The starting design is a 94-residue minibinder that lays four strands against a largely helical face of its target, a STAS/SEC14 domain-containing protein from Polyangium.

Target sequence: MRALWSPDMMDIEQKLTLEIGPHHARFFPPDLVRVRWVGTASAEVIDALFQWSDELVGDARYFVIADVTNLDAVGPATRKAAAADTRSIHIAGIAFVGASAYMRALMVLFTKALGLFYGEDKFRAAFFDEEAEALAWVNATRAELGPASQARPRARVTSG

Starting binder: GGLYEIIKVDVKTDEDGKIRLELEFENIDDPDDIYKVVFDATLLDEDDVEIKVERVRIENLNDDDAYYEAEEDFTDDDGGDDETADLTLKDDDD

Co-folded model of the target and the binder:
């Protein structure tokens, strides 16, 4: 009689990790995704990352630590696909490690736009040199936001 | 009023540090009710990430009277801190 290992234990570890080319992501329950970008990010990679993250987190919002130290390029099509993806508001906060000055400027402007429509405390971005600092920020931000960090926002604009 | 969702984001940058961020927000119950938000900004200092917002424009694409424009001087000079940049839009003073 052949003894069977539980494939569910190995399947769980595989489900918590996403590898697409040189890029690597890992989910840390209940609400943290850590991503390491290497080389060029494609629109297909971005879409897969959003889909995978949403499946793991469900209806709640989540935090991201994005190591972009070795991210060389994000082409025009990839920027459009990522930026137009409505799943981006499922992220309560994102901490960048190694972000360029332009990426930082862009994210600051994007965060302000979200604040105009969703409320200024619904989405946050921050920038760090070290991953340990990014994790500390995520933990502090999660505590500050409390249960509100789990609610997915909708944009609101008053007419006039 | 209404509830809106992002339907478009577009980014343009140039070699002079100019940044344009365009967003469109569509009313979930009325696809003809769309707000467009445009930031025109300049990255003034890459080392300290100093940003000047030259113009913020918000307009409804199908309602000529729904319009807002302002300029804002944002600074992300950390002075040794690693805090998130705080962008504040001022009311229109034109």
């Amino acid at each position: 009689m052949r003894a069977l290992w539980s494939p569910d234990m190995m399947d769980i570890e595989q489900k918590l990790t996403l590898e697409i080319g040189p890029h690597h992501a890992r989910f840390f329950p209940p609400d943290l995704v850590r991503v390491r970008w290497v080389g060029t990010a494609s629109a297909e990679v971005i879409d897969a990352l959003f889909q995978w993250s949403d499946e793991l987190v469900g209806d709640a919002r989540y935090f991201v630590i994005a190591d972009v130290t070795n991210l060389d390029a994000v082409g025009p099509a990839t920027r459009k696909a990522a930026a137009a993806d409505t799943r981006s508001i499922h992220i309560a906060g994102i901490a960048f490690v190694g972000a360029s000055a332009y990426m930082r400027a862009l994210m600051v402007l994007f965060t302000k736009a979200l604040g105009l429509f969703y409320g200024e405390d619904k989405f946050r971005a921050a920038f760090f040199d070290e991953e340990a600092e990014a994790l500390a920020w995520v933990n502090a931000t999660r505590a500050e936001l409390g249960p509100a960090s789990q609610a997915r926002p909708r944009a609101r604009v008053t007419s006039g | 009023g209404g509830l809106y969702e992002i339907i478009k984001v577009d980014v343009k940058t140039d070699e002079d540090g100019k940044i344009r961020l365009e967003l469109e927000f569509e009313n979930i119950d009325d696809p003809d009710d769309i707000y467009k938000v445009v930031f025109d900004a300049t990255l003034l200092d890459e080392d300290d990430v100093e940003i000047k917002v030259e113009r913020v424009r918000i307009e409804n694409l199908n309602d000529d009277d729904a319009y807002y424009e302002a300029e804002e001087d944002f600074t992300d000079d950390d002075g040794g801190d690693d805090e998130t940049a705080d962008l504040t839009l001022k009311d229109d003073d034109d």

Binder residues V9, L21, L23 and F39 cover a hydrophobic patch around target L109, F110 and A113. Nearby, binder F25, Y35 and V37 gather around target F117, while binder L3 and Y4 meet the target's C-terminal tail. Every structure and binding outcome here is a computational prediction, not a measurement. Each design is compared with the baseline, the best design so far.

## Design 1

With Y4→W/L43→V/I58→K/L89→D, the binder's predicted hold loosens. Position 4 leaves the tail for target F117 and Y118, and K58 also reaches target F117. Meanwhile, the shorter V43 loses target A101, and D89 loses target L116. Those hydrophobic losses may outweigh the new contacts.

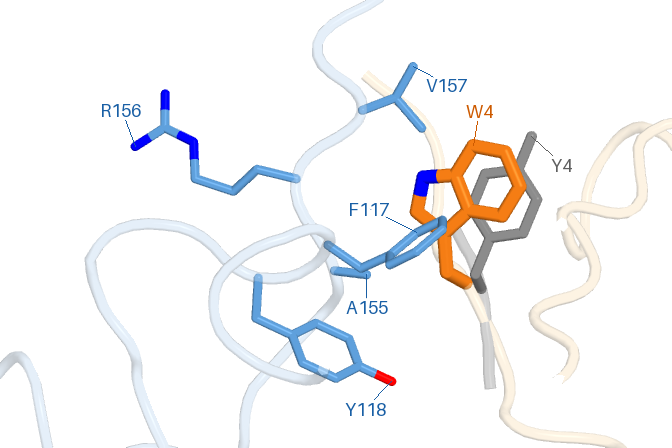
Y4→W near target F117, Y118 and A155–V157, with the old side chain gray, the new one orange and target residues blue. Here and below, any dashes link polar atoms that lie close in one sampled model; the description keeps to bonds found in a majority of the models.

## Design 2

The L3→K/F74→V/D76→V/D82→A variant is expected to lose much of its affinity, and it cannot be placed reliably on the target. Of these loop residues, only L3 has substantial contacts in the baseline, with target R154 and R156. A lysine there might be repelled by the arginines.

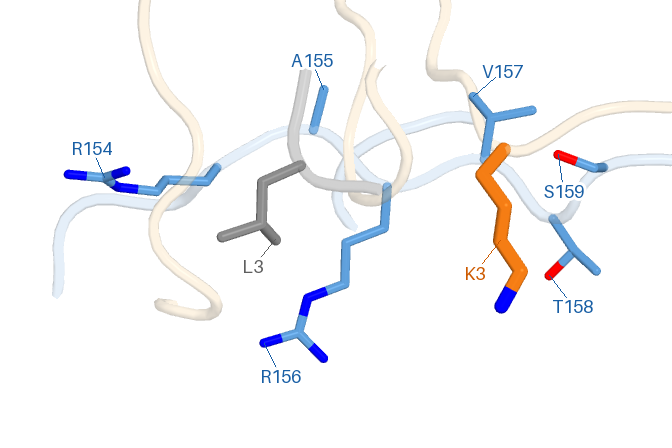
L3→K laid onto the baseline pose, beside target R154–S159.

## Design 3

The computed binding call for K8→R/V37→K/F39→Y/V49→L is a large loss, with no dependable bound arrangement. Plausible causes include a charge replacing V37 against target F117, a hydroxyl added to F39 near target L109 and A113, and extra bulk at V49.

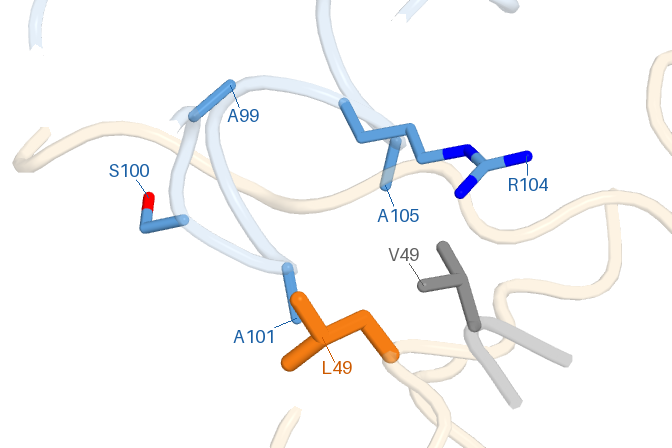
V49→L laid onto the baseline pose, near target A101, R104 and A105.

## Design 4

L21→V/A41→L renders the binder far less potent in predicted binding, and its placement becomes uncertain. In the baseline, both residues touch target L109, and L21 also meets target F110. Shrinking one and enlarging the other may leave a gap beside a clash.

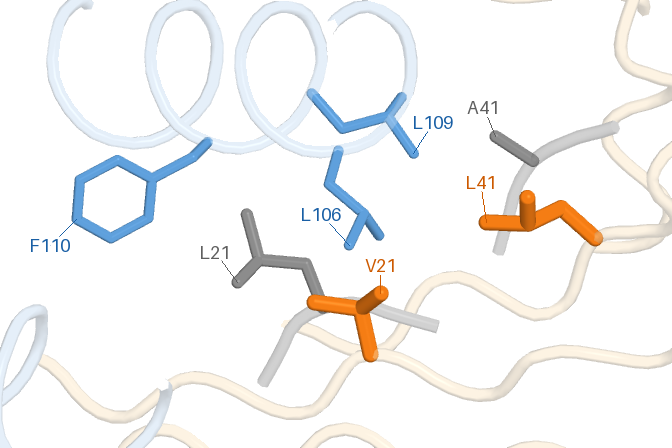
L21→V/A41→L with target L106, L109 and F110.

## Design 5

V49→D/T84→L leaves the modelled hold looser. D49 forms a salt bridge with target R104, and L84 reaches target K112 and L116. However, position 49 loses target A101, and A41 loses target L109. Charged groups are costly to pull out of water, so the salt bridge may not repay the lost packing.

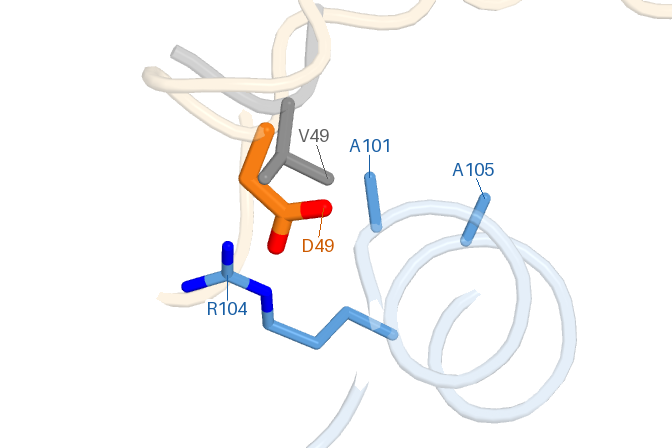
V49→D with target A101, R104 and A105.

## Design 6

With E5→R/V9→F, the predicted hold tightens. As the binder shifts, F9 keeps valine's contacts with target A83 and F110, extends to target R79 and L106, and makes a backbone hydrogen bond to that arginine. R5 only grazes target Y118, so the larger ring is the likelier contributor. Both changes enter the baseline.

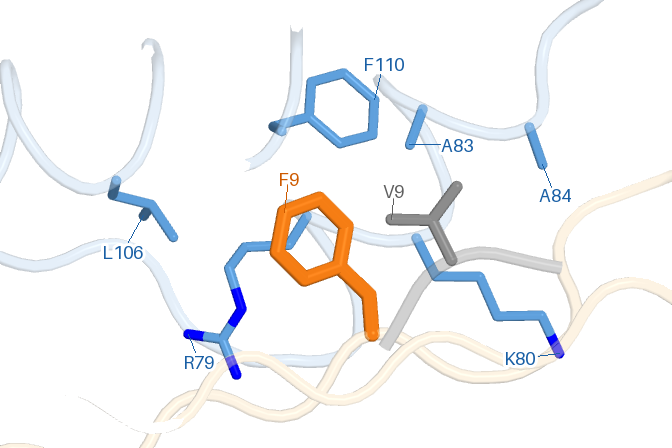
V9→F with target R79, A83, L106 and F110.

## Design 7

The L21→A/D77→P/D78→E/A85→S variant is predicted to lose affinity sharply. L21 spans target L106, L109 and F110, whereas alanine reaches only target L109. The binder moves, and F9, V11 and I19 lose contacts too. The changed loop residues make no lasting contact, which points to the truncation at 21.

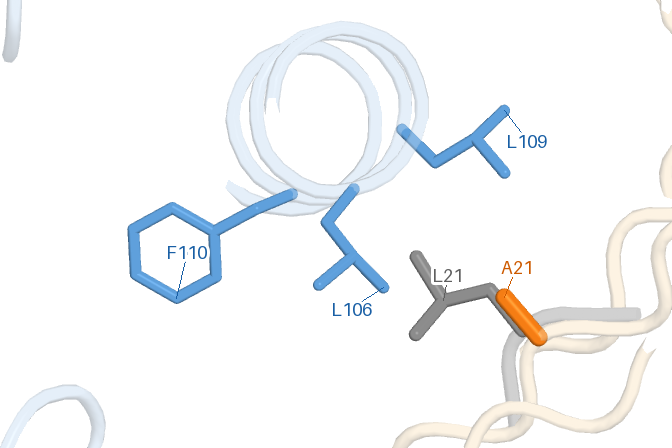
L21→A with target L106, L109 and F110.

## Design 8

The computed binding call for V53→I/D82→G is essentially no change. V53 only brushes target L109, while isoleucine settles against target L109 and K112. Position 82 stays off the interface. The added contact brings no evident benefit, and the baseline stands.

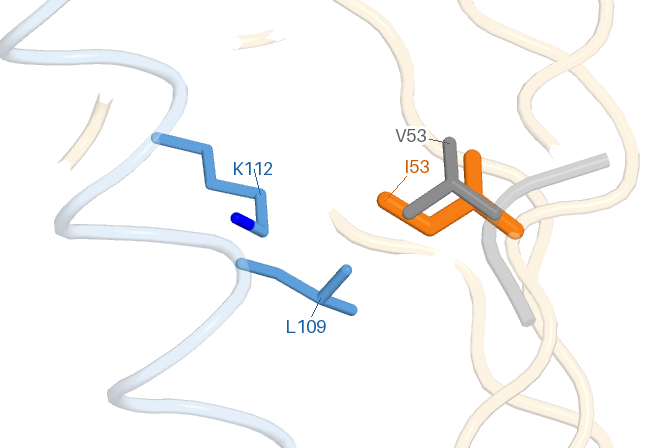
V53→I with target L109 and K112.

## Design 9

I6→E/I7→Q/F39→V/G79→W renders the binder less potent in modelled binding. E6 gains a hydrogen bond to target Y118 and a salt bridge to target R154, but gives up target F110. Position 7 loses its backbone hydrogen bond to target K80, and V39 only skims the surface that phenylalanine covers. The polar gains seem insufficient to offset these losses.

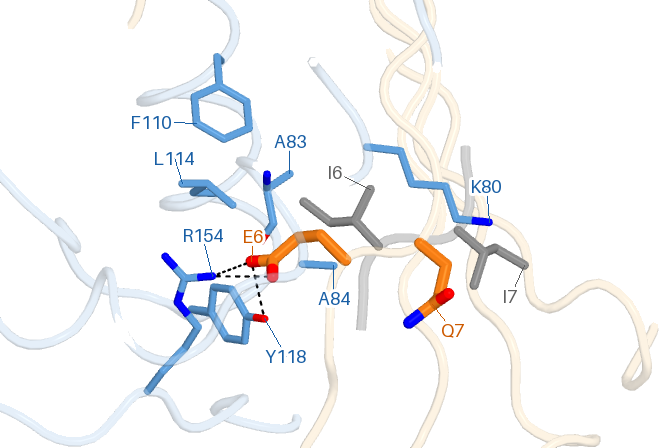
I6→E/I7→Q with target K80, F110, Y118 and R154.

## Design 10

L3→P/F9→M/L21→M/F74→V leaves the predicted hold about as it was. M21 preserves leucine's contacts, as a flexible hydrophobic side chain often can. M9 retains target A83 and F110 but not target R79 and L106, while P3 and V74 make little or no contact. None of these changes is adopted here.

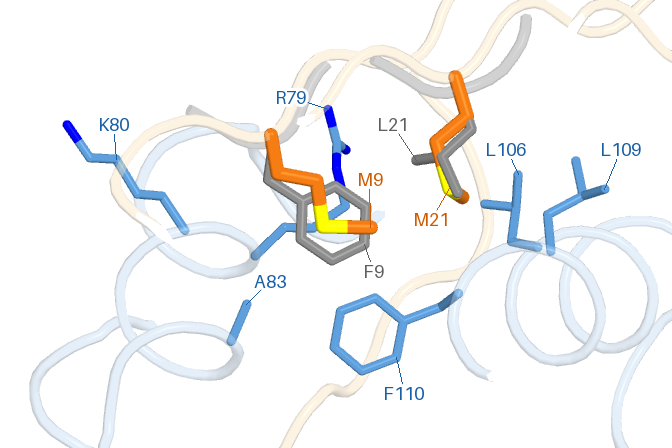
F9→M/L21→M with target R79, A83, L106, L109 and F110.

## Design 11

With G2→Y/Y68→L/D82→G/A85→L, the modelled hold tightens. Previously unengaged loop positions join the interface: Y2 meets target I89 and Y118, L68 meets target F117, and L85 meets target V108. Broader hydrophobic coverage probably helps, though no single change can take the credit. All four are carried forward.

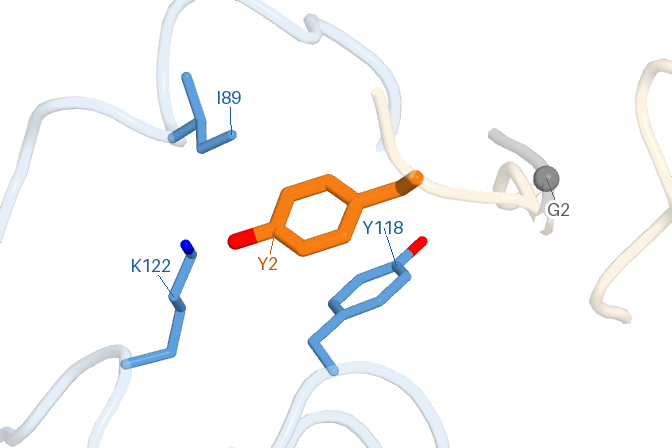
G2→Y near target I89, Y118 and K122, with the old binder laid onto the new pose.

## Design 12

The L21→M/L43→I/G79→E/G80→T variant is expected to gain affinity. M21 keeps the same partners, and I43 trades target A101 for target A105 while retaining target Y102. Binder E79 and T80 make no stable contact. As the binder resettles, F9 loses its backbone hydrogen bond, but I6, I19 and F25 gain target A84, L106 and L114, respectively. The benefit may lie in this overall fit, and the design becomes the baseline.

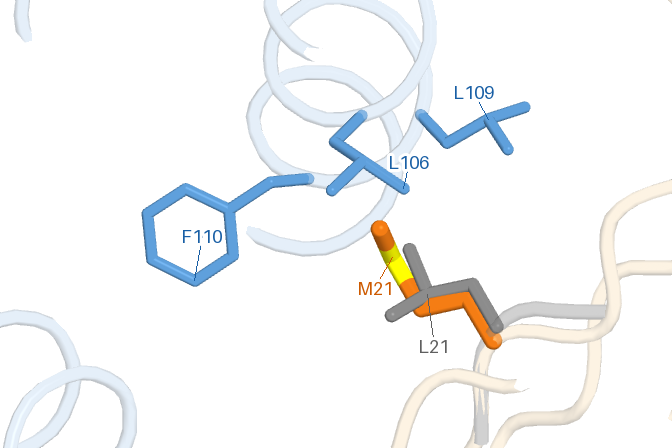
L21→M with target L106, L109 and F110.

## Design 13

The computed binding call for F25→K/V37→D/D92→R/D93→Y is a large loss, and no convincing complex emerges. In the baseline, F25 nestles among target A113, L114, F117 and Y118, and V37 touches target F117. Positions 92 and 93 are unengaged, so charging this hydrophobic cluster is the likelier cause.

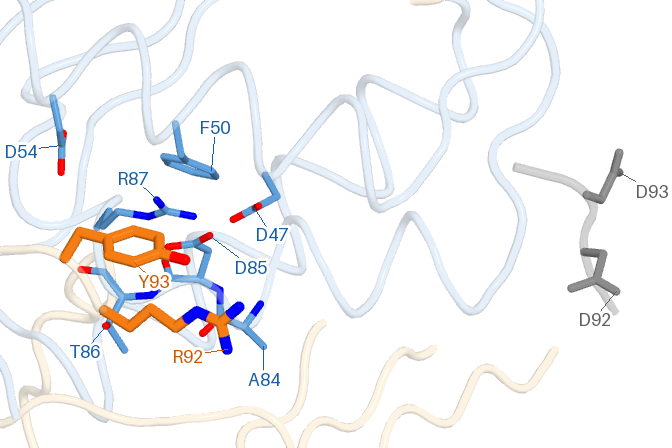
D92→R/D93→Y laid onto the baseline pose, with target D47, F50, D54 and A84–R87.

## Design 14

F25→Y/I28→V/V53→L/E79→K renders the binder much less potent in predicted binding. Y25 hydrogen-bonds to the backbone of target A113 and keeps target F117, but loses target L114 and Y118. Nearby, L23 loses target F110. The other changed residues hardly engage, suggesting that this nonpolar site accommodates a hydroxyl poorly.

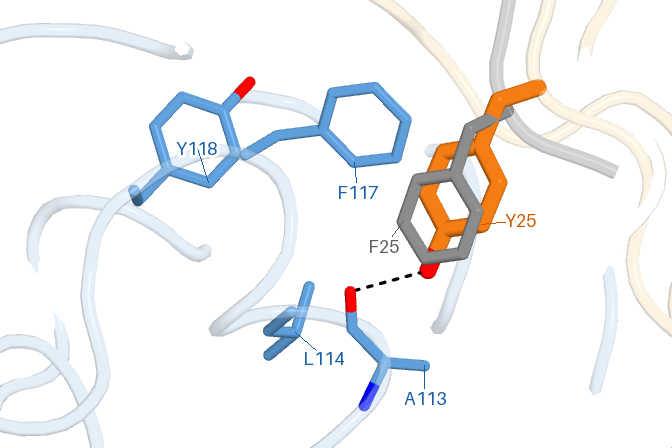
F25→Y with target A113, L114, F117 and Y118.

## Design 15

Y2→L/I19→Y leaves the modelled hold far looser. In the baseline, Y2 lies against target T86, I89, Y118 and D121, and hydrogen-bonds to target S88 and the backbone of target I89. Leucine, lacking both ring and hydroxyl, keeps only target Y118. Y19 retains target Y102 but loses target L106, so either change could be responsible.

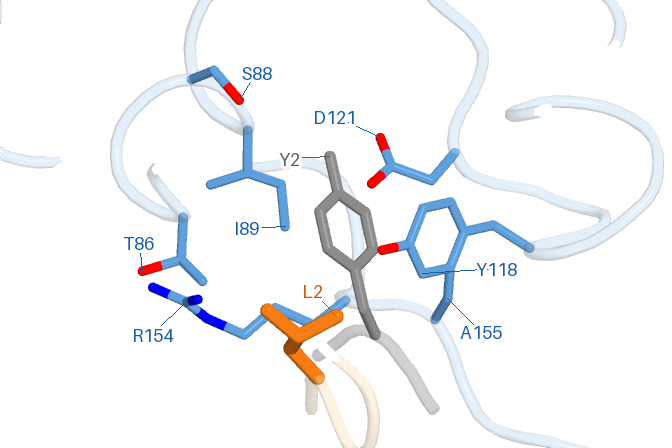
Y2→L with target T86, S88, I89, Y118 and D121.

## Design 16

With K8→R/I19→P/F25→Y/F39→I, the predicted hold loosens greatly, leaving no trustworthy pose to inspect. Proline may disrupt the strand where I19 meets target Y102 and L106. The design also repeats the suspect hydroxyl at 25 and removes the F39 ring from target L109, K112 and A113.

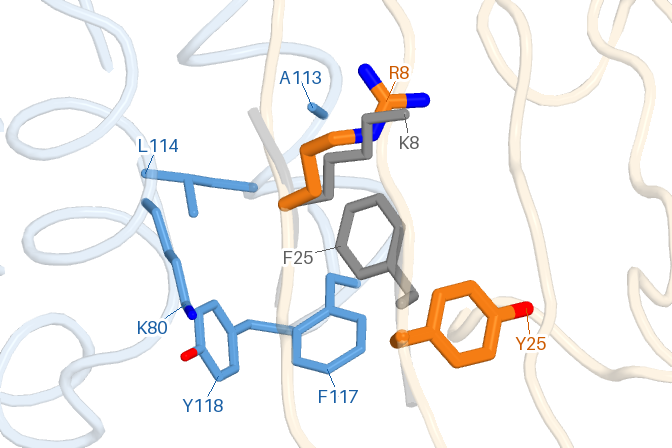
F25→Y/K8→R with target K80, A113, L114, F117 and Y118.

## Design 17

The Y2→F/I6→V/L23→A/I28→L variant is predicted to lose a great deal of affinity. F2 touches target I89 and K122 but lacks tyrosine's hydrogen bonds. The smaller V6 loses target A84, and A23 no longer reaches target F110. The missing hydroxyl may matter, but its effect cannot be separated from the thinner packing.

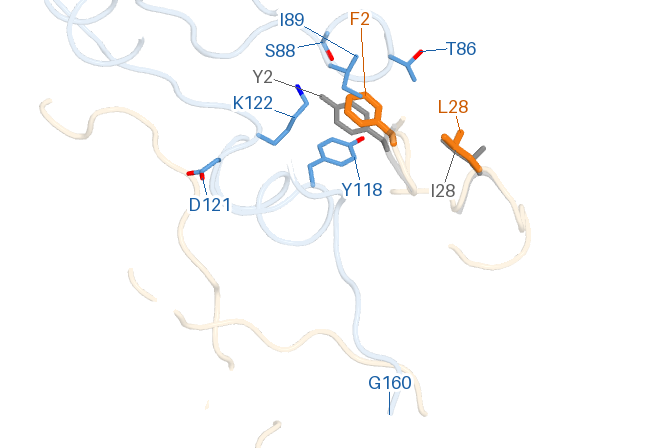
Y2→F/I28→L with target T86, S88, I89, Y118, D121 and K122.

## Design 18

The computed binding call for Y2→M/Y4→M/G17→M/A70→D is a loss. M4 preserves tyrosine's contact with target F117 and its backbone hydrogen bond to target Y118. M2, however, keeps only a glancing contact with target Y118. Positions 17 and 70 lose only marginal contacts, so suspicion falls mainly on position 2.

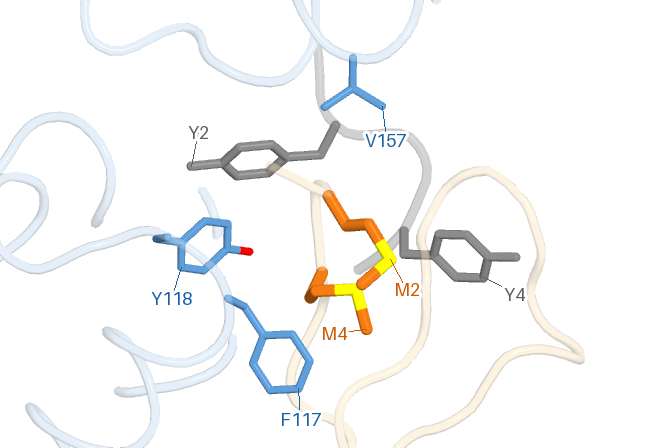
Y2→M/Y4→M near target F117, Y118 and V157, with the old binder laid onto the new pose.

## What the target wants

The best design overall is design 12, which includes the changes from designs 6 and 11 and is predicted to bind far better than the start.

Final binder: GYLYRIIKFDVKTDEDGKIRMELEFENIDDPDDIYKVVFDATILDEDDVEIKVERVRIENLNDDDAYLEAEEDFTDDDETDGETLDLTLKDDDD

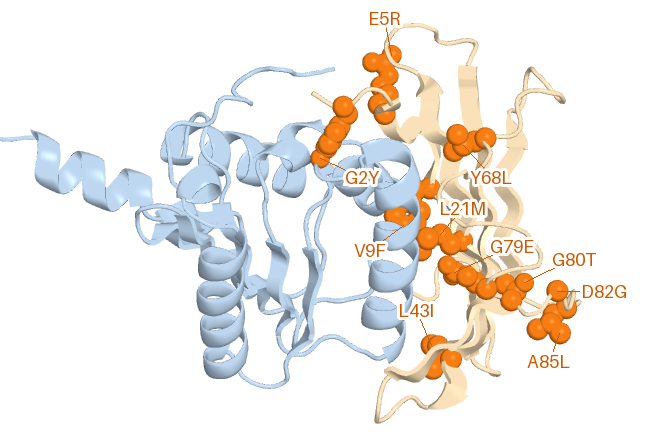
The final complex, with the target pale blue, the binder pale orange and side chains that differ from the start as orange spheres.

The predictions favor a continuous hydrophobic face over target L106, L109, F110, A113 and F117. On the binder, that means phenylalanine or possibly methionine at 9, leucine or methionine at 21, and phenylalanine at 25 and 39, supported by I6, I19, L23, V37 and a small A41. At the edge, they favor tyrosine at 2, which combines ring packing with hydrogen bonds to target S88 and I89.

They disfavor designs that shorten the central side chains, add a hydroxyl at 25, or put charges at 6, 25, 37 or 49, even where a new hydrogen bond or salt bridge forms. Because the changes come in groups, each preference at a single position remains an inference.